The target was peptidyl-prolyl cis-trans isomerase C, an enzyme that speeds rotation about the peptide bond preceding proline. Its site combined a patch of hydrophobic side chains with histidines and other polar residues.

Target sequence: MADEVHCAHILVKTQKDANHLKERVLAGEDFGALAGEFSSCPSREHGGDLGWFGRGQMVKPFENAAFKAEPGEVCVCRTQFGWHVIKVLEKR

Starting sequence of the 91-residue minibinder: MIIIIRMKAEEPIDKKEAKGLLKLAEKYIKKQLLKFVGIPAIVKVDVDKNGDLVLTVESDSDDEELVRDTAMFYFFNFKAYIEYRLKKMKQ

A model of the two together, with the target as the first chain:
């Protein structure tokens, strides 16, 4: 069971936009560049990278999605702040 | 209500080096709390003796979960920004 995850994210307003961005990432576009262009979070300034976090440090829907995903996986989840495209980079 | 959130830094943070970034975090998080909670909050972002970030939020809202979730989300996102900026400032 992983104790921490390292992930990046892009926060947008709609599911449609999040799904389109996920498709673009899966098609090979640079996640960090898309984060810089589209994300509404400060992490956009460095590719959407959030660094490492453990359980209890992030809003629950985001945490659940990040810990469920495998390294390298890209997923979409909703929080009260909007829709997230999450790329899980590593687990430890 | 008063909410205190602590977040461990990847490397211990020097409070003096981070001073301007801590003030930016306070302004940013206060703005997000007003937007999502609808009530102005008092926000302080500090560094503790271990070099870790500490957020204190004082809010008159009755919705503790909303205040906590909003504060945690934006604090964590700004922590990542702070650590990025401090690495760029190193020689």
């Amino acid at each position: 069971m992983a104790d921490e995850v390292h992930c990046a994210h892009i926060l947008v307003k709609t599911q449609k936009d999040a799904n389109h961005l996920k498709e673009r990432v899966l098609a090979g576009e640079d996640f960090g560049a898309l984060a810089g262009e589209f994300s509404s979070c400060p992490s956009r300034e460095h590719g959407g990278d959030l660094g490492w976090f453990g359980r209890g440090q992030m809003v629950k829907p985001f945490e659940n999605a990040a810990f469920k995903a495998e390294p390298g996986e890209v997923c979409v989840c909703r929080t009260q702040f909007g829709w997230h495209v999450i790329k899980v980079l590593e687990k430890r | 209500m008063i909410i205190i959130i602590r977040m461990k830094a990847e490397e211990p943070i020097d409070k003096k080096e981070a001073k301007g970034l801590l003030k930016l975090a306070e302004k940013y998080i206060k703005k997000q709390l007003l937007k999502f909670v609808g009530i102005p909050a008092i926000v302080k972002v500090d560094v503790d003796k271990n070099g870790d970030l500490v957020l204190t939020v004082e809010s008159d809202s009755d919705d503790e979960e909303l205040v906590r979730d909003t504060a945690m989300f934006y604090f964590f996102n700004f922590k990542a920004y702070i650590e990025y900026r401090l690495k760029k400032m190193k020689q």

On the target, L50, F53, M58, V59 and F81 made up much of the hydrophobic surface, alongside H9, H84 and the stretch from C41 to H46. The binder covered this site mainly with its second helix. All structures and changes in binding described here were computed, with no measurement behind them. Each candidate was built on and compared with the parent sequence, meaning the best design up to that point.

The first candidate, F36Y in the binder's first helix, was predicted to be harmless. Phenylalanine had rested against target F81, and tyrosine did the same, with no new partner for its hydroxyl group. The starting design remained the parent sequence.

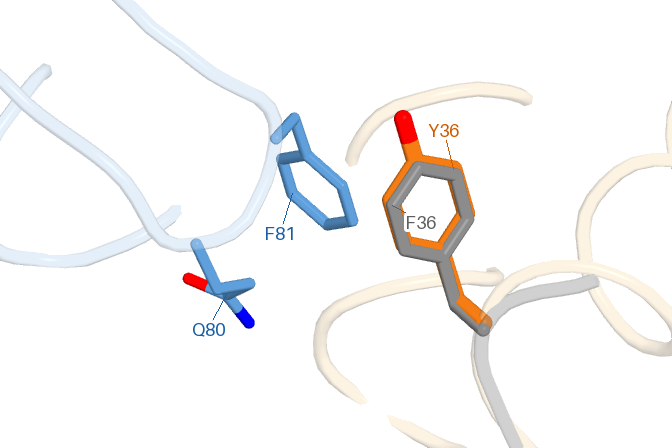
F36Y beside target Q80 and F81, with the old side chain in gray, the new one in orange and target residues in blue. Here and below, any dashes link polar atoms that lie close in one sampled model; the text goes by what most predictions agree on, which may be fewer bonds.

With T70L and F76D, both in the second helix, the modelled interaction got much weaker. Binder T70 had touched target F81, while F76 had lain against target L50, F53 and M58. The candidate could not be placed reliably on the target, so its contacts were unknown. A charged aspartate would plausibly be costly on that hydrophobic patch, although the leucine may have contributed too. Neither mutation was kept.

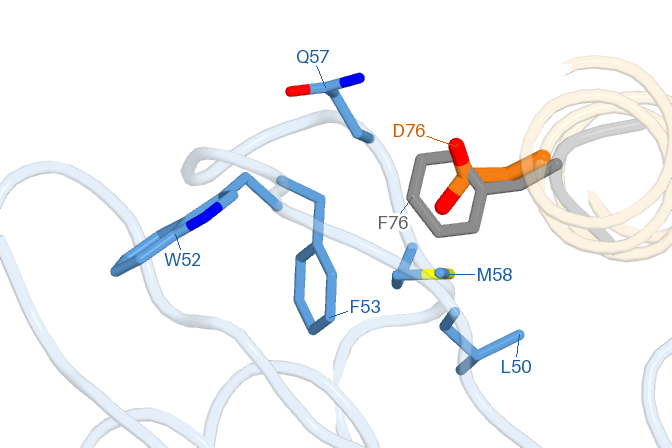
F76D with target L50, W52, F53, Q57 and M58.

T70E on its own came out far behind in the prediction and was dropped. The threonine had sat against target F81, and no dependable binding geometry emerged with glutamate. A longer, negatively charged side chain probably suited this aromatic neighbour poorly.

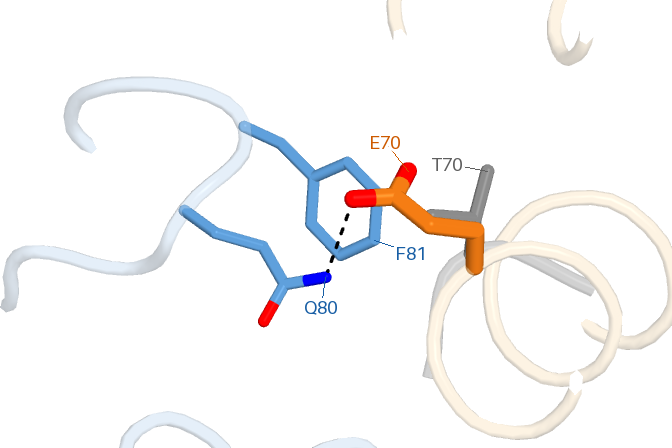
T70E next to target Q80 and F81.

The pairing of F36L with F73L was predicted to weaken binding. Binder position 36 still met target F81. In the second helix, however, F73 had reached target H9, L11, C41, M58, V59, F81 and H84, and leucine retained only F81. New contacts elsewhere, including a hydrogen bond from binder D69 to target Q80, did not compensate. Loss of the ring from the middle of the site seemed the likelier cause, though it was not tested alone. The parent sequence stood.

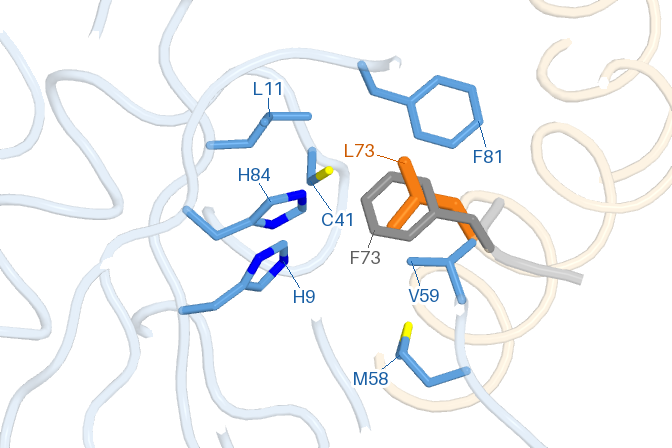
F73L among target H9, L11, C41, M58, V59, F81 and H84.

A candidate carrying L66Y and F76E in the second helix fell far behind in the prediction. Binder L66 had only grazed target Q80, whereas F76 had covered target L50, F53 and M58. The new complex was too uncertain to interpret, but a negative charge on that nonpolar surface was again a reasonable suspect. Both mutations were set aside.

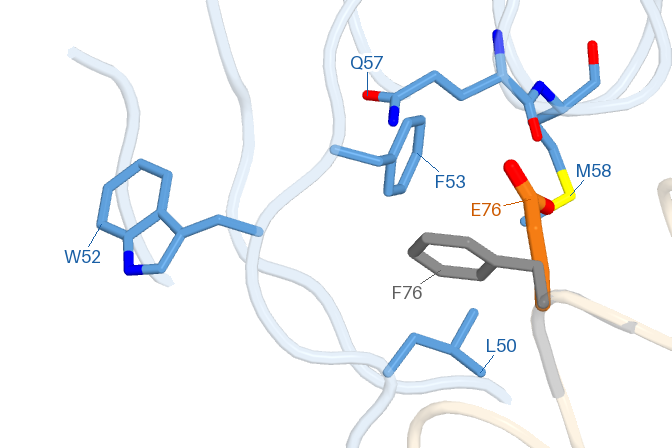
F76E laid onto the parent sequence's pose, near target L50, W52, F53, Q57 and M58.

F73I together with Y74T was predicted to be very harmful. These mutations removed adjacent aromatic rings from the binder, one central to the site and the other leaning on target F81, and left no trustworthy model of the complex. The smaller, beta-branched replacements may together have covered too little surface or suited the helix less well. Their effects could not be separated, and both were discarded.

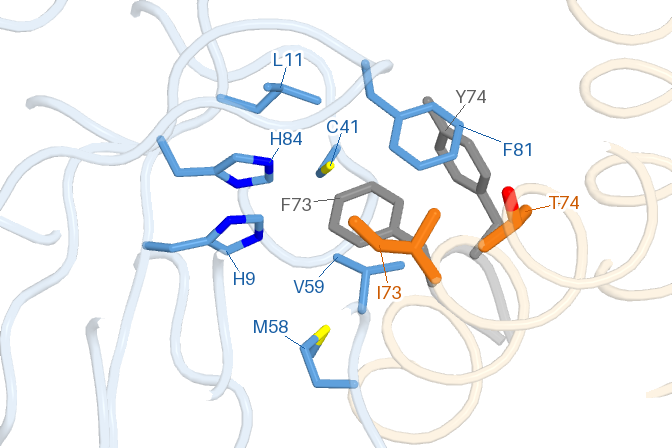
F73I and Y74T with target H9, L11, C41, M58, V59, F81 and H84.

E10A, in a binder loop, left predicted binding about the same. The glutamate had just brushed target W52, and alanine made no consistent contact, so there was apparently little to lose at this edge of the interface. The parent sequence kept E10.

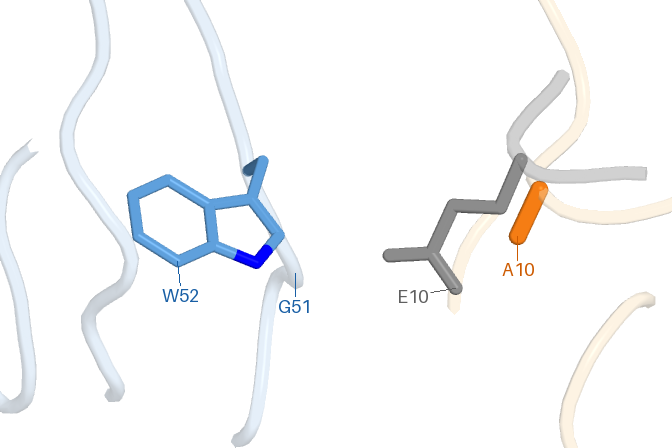
E10A near target G51 and W52.

F76Q and N77T, neighbours in the second helix, were predicted to strengthen binding. Glutamine still lay against target F53 and M58, and it exchanged packing on L50 for hydrogen bonds to the backbone of target L50 and W52. Its neutral amide could satisfy polar groups that a phenyl ring could not. Threonine gave up the asparagine's hydrogen bonds to target H9 and S43, kept C41 and added P42. Elsewhere, binder E10 formed a salt bridge with target R92, and binder F73 lost touch with target L11. The backbone bonds were a plausible source of the gain, but neither mutation was tried alone. Both entered the parent sequence.

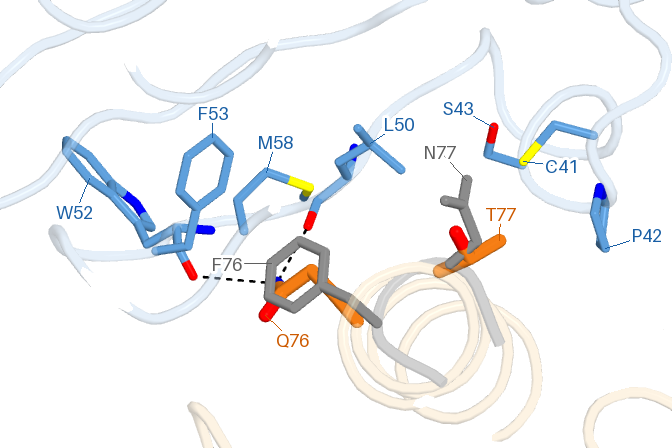
F76Q and N77T with target C41, P42, S43, L50, W52, F53 and M58.

Combining T70V and M72Q in the same helix made little difference to the prediction. Valine, close to threonine in shape, preserved the contact with target F81. Glutamine rested on target Q57 as methionine had and added a hydrogen bond to its backbone, with no evident net benefit. Neither was carried forward.

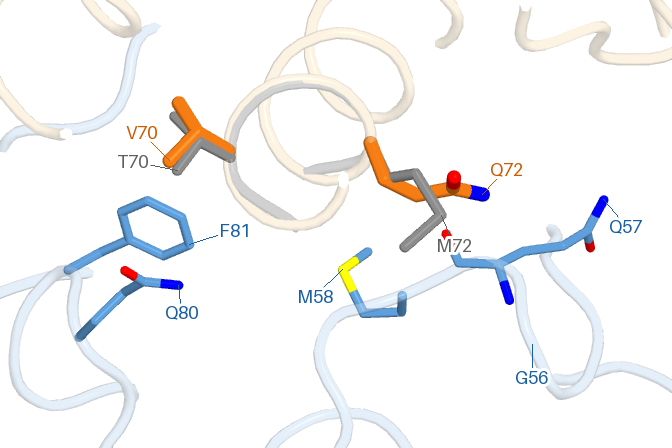
M72Q and T70V beside target G56, Q57, M58, Q80 and F81.

At the same positions, T70S and M72A made the modelled interaction much weaker and were rejected. Both shortened side chains that had touched the target, at F81 and Q57 respectively, and the binder's placement became unreliable. The two contacts may have needed more bulk than serine and alanine supplied, though which loss mattered more was unclear.

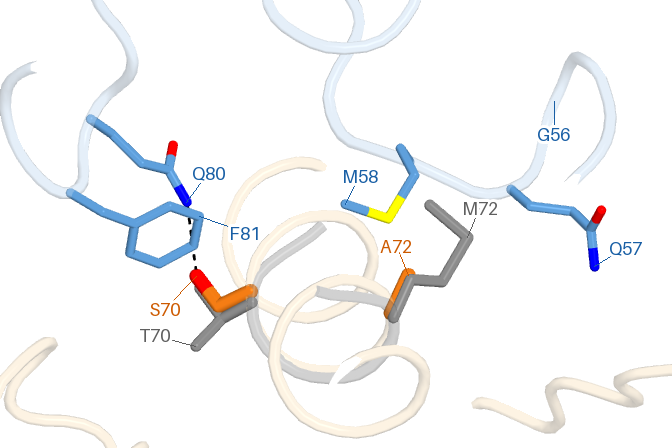
T70S and M72A beside target G56, Q57, M58, Q80 and F81.

The single mutation T77E came out far ahead in the prediction. From the second helix, threonine had simply rested on target C41 and P42. Glutamate lay against target C41 and L50 and formed hydrogen bonds with H9 and with both the side chain and backbone of S43. Its length probably brought the carboxylate, a good hydrogen bond acceptor, within reach of this cluster of donors. This candidate became the parent sequence.

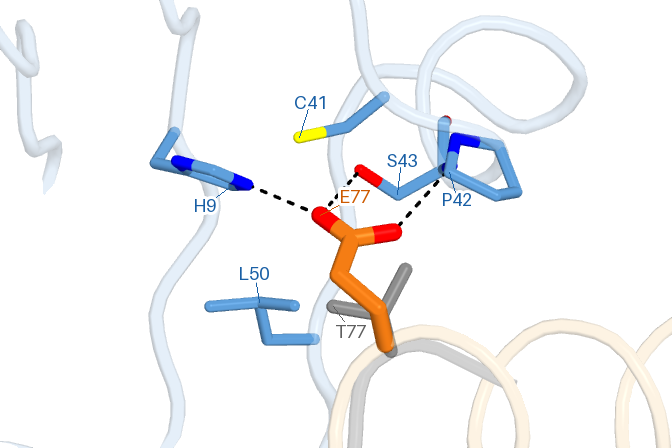
T77E among target H9, C41, P42, S43 and L50.

T70Y with Q76Y was predicted to weaken binding greatly. Binder Y70 touched target Q80 and F81 but lacked the hydrogen bond that T70 made to Q80 in this parent sequence. Y76 kept the backbone bonds to target L50 and W52 and the packing on F53 and M58. Around them, despite some added contacts, binder F36, D69 and F73 lost target F81, V59 and M58 respectively, suggesting that the extra bulk disturbed the fit. The pair was not retained.

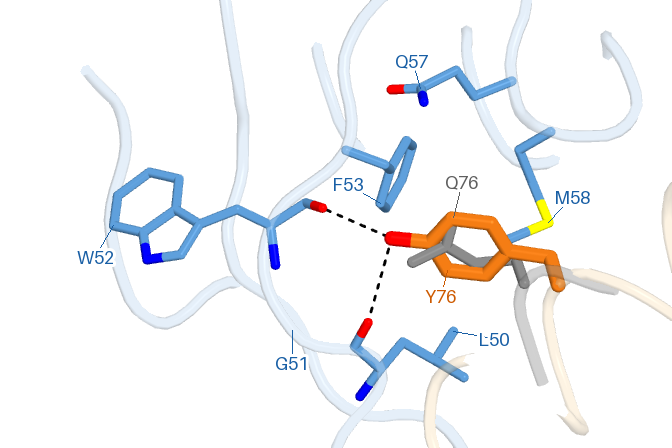
Q76Y with target L50, G51, W52, F53, Q57 and M58.

M72L and Y84Q, both on the second helix, were predicted to be harmless. Leucine took over the contact with target Q57, and glutamine the one with target H46, which binder Y81 and R85 now also touched. Both positions seemed to tolerate some variety, and the parent sequence stayed as it was.

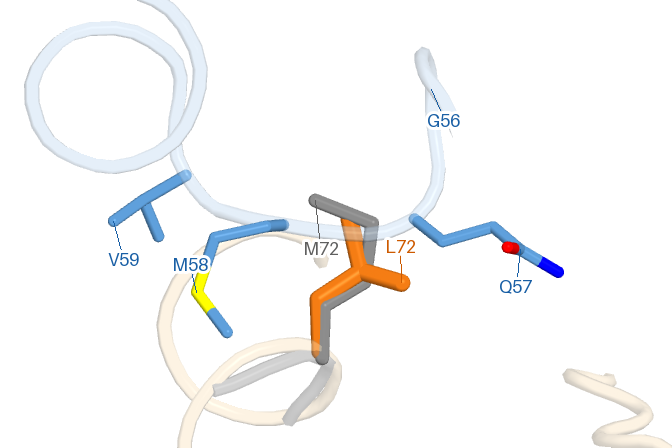
M72L near target G56, Q57, M58 and V59.

With M7R and F78M, the modelled interaction got stronger. In the binder's first strand, M7 had scarcely reached target Q57, while the longer arginine lay against it and donated a hydrogen bond to its backbone. In the second helix, M78 sat on target P42 as phenylalanine had. The new bond offered the more visible explanation, but methionine may also have helped. Both mutations joined the parent sequence.

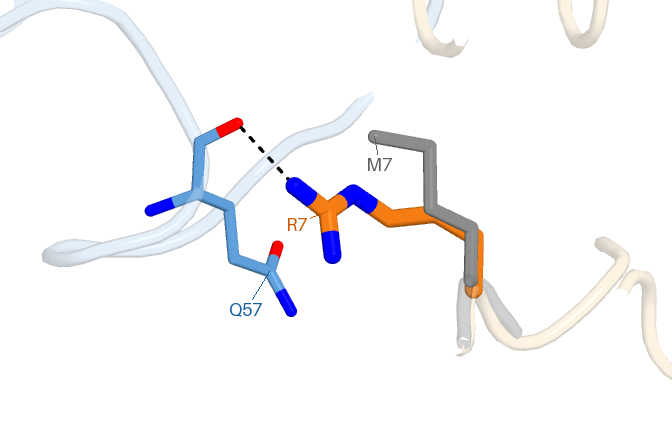
M7R next to target Q57.

The second-helix mutations L66S and A80V came out about level in the prediction. Serine lost the leucine's marginal contact with target Q80. Valine kept the alanine's contact with target L50 and added H46, but binder E10 lost its salt bridge to target R92, and binder Q76 no longer met target F53. These gains and losses may have cancelled, and neither mutation was adopted.

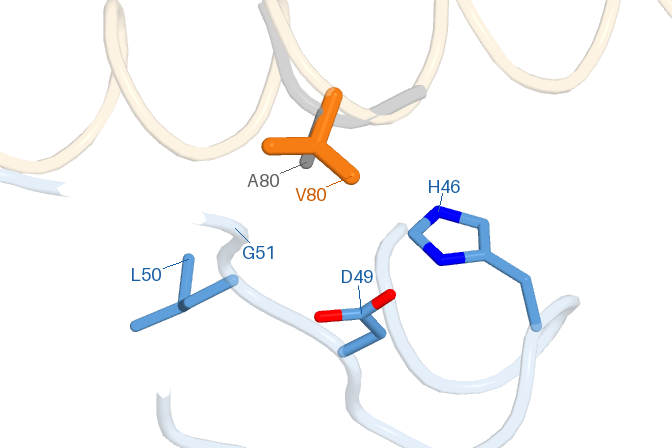
A80V with target H46, D49, L50 and G51.

F36W plus F73I left the modelled interaction about as strong as before. Tryptophan stayed on target F81. Isoleucine held target M58 and F81 but gave up H9, C41 and H84, and binder Y81 lost target E45. Meanwhile binder D69 gained a hydrogen bond to target Q80, and binder M72 and Q76 gained packing on target M58 and L50 respectively. The contacts did not settle why losing the ring was tolerated here; the tryptophan or the hydrogen bonds acquired since the start may have compensated. The parent sequence was unchanged.

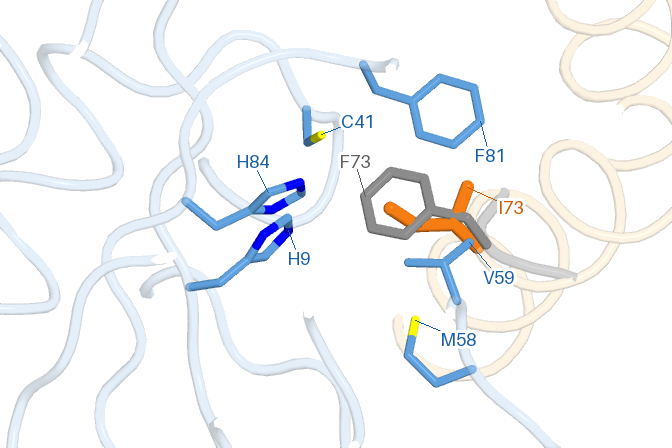
F73I among target H9, C41, M58, V59, F81 and H84.

F36V alone was predicted to be neutral and was not taken up. Even the small valine reached target F81 from the first helix, and binder F73 regained target L11. An aromatic ring thus appeared unnecessary at position 36.

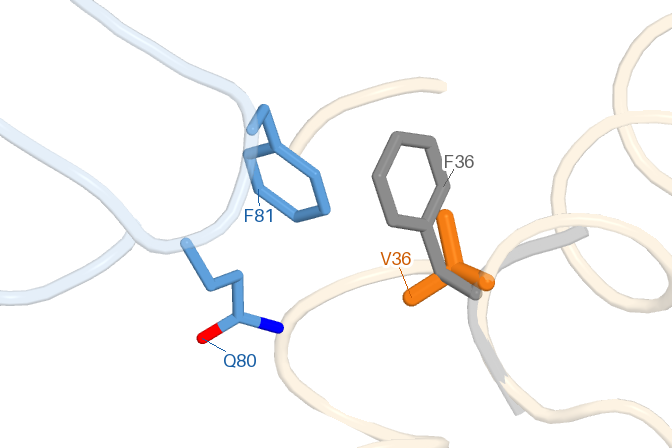
F36V beside target Q80 and F81.

E77R and Y84F together were predicted to be very harmful. Binder position 84 still touched target H46. Arginine stayed against target C41 and L50 but made none of the glutamate's hydrogen bonds to H9 and S43, and binder F73 lost target C41. New bonds from binder D69 and Y81 to target Q80 and E45 did not make up the difference. Replacing an acceptor with a bulky, positive donor was the likely cause, although it was not isolated. Both were dropped.

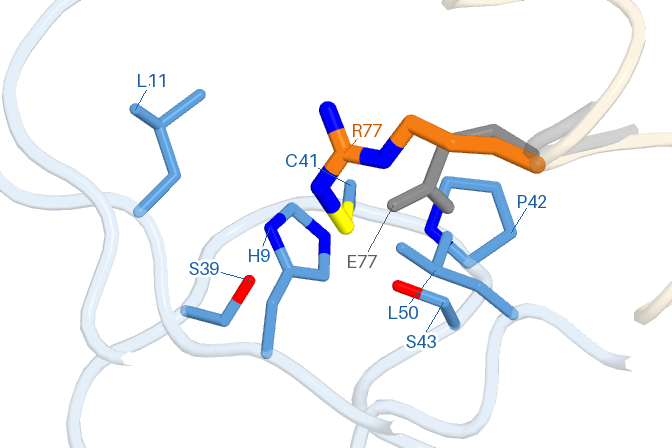
E77R with target H9, L11, S39, C41, P42, S43 and L50.

The best design overall carried M7R, F76Q, N77E (by way of threonine) and F78M, and it came out far ahead of the start in the prediction, with a confidently modelled interface.

Final sequence: MIIIIRRKAEEPIDKKEAKGLLKLAEKYIKKQLLKFVGIPAIVKVDVDKNGDLVLTVESDSDDEELVRDTAMFYFQEMKAYIEYRLKKMKQ

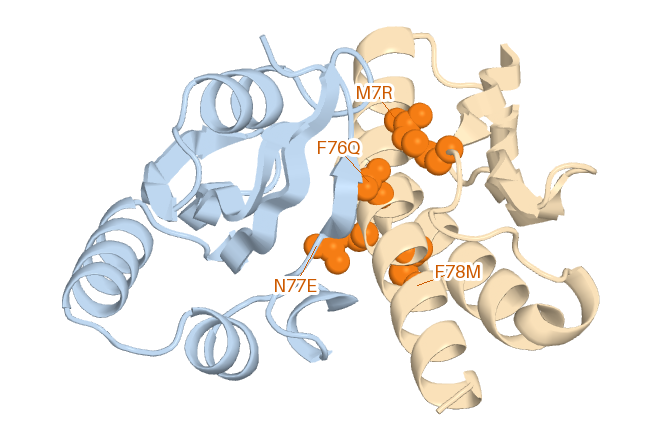
The final complex, with the target in pale blue, the binder in pale orange and the side chains that differ from the start as orange spheres.

Against this target, the predictions favored a helix that combined hydrophobic packing with well-placed hydrogen bonds. The clearest preference was for glutamate at binder position 77, bonding to target H9 and S43. Glutamine at 76 and arginine at 7, each introduced alongside another mutation, were favored too, and reached the target backbone at L50 and W52 and at Q57 respectively. Phenylalanine at 73 gave the broadest coverage of the site's centre, with binder Y74 and a small branched residue at 70, threonine or valine, against target F81. Position 72 accepted methionine, leucine or glutamine, and position 36 a range of hydrophobic or aromatic side chains.

The predictions disfavored glutamate at 70 and, on the evidence of paired mutations, acidic residues at 76, arginine at 77, tyrosines at both 70 and 76, shrinking 70 and 72 together, and removing both rings at 73 and 74.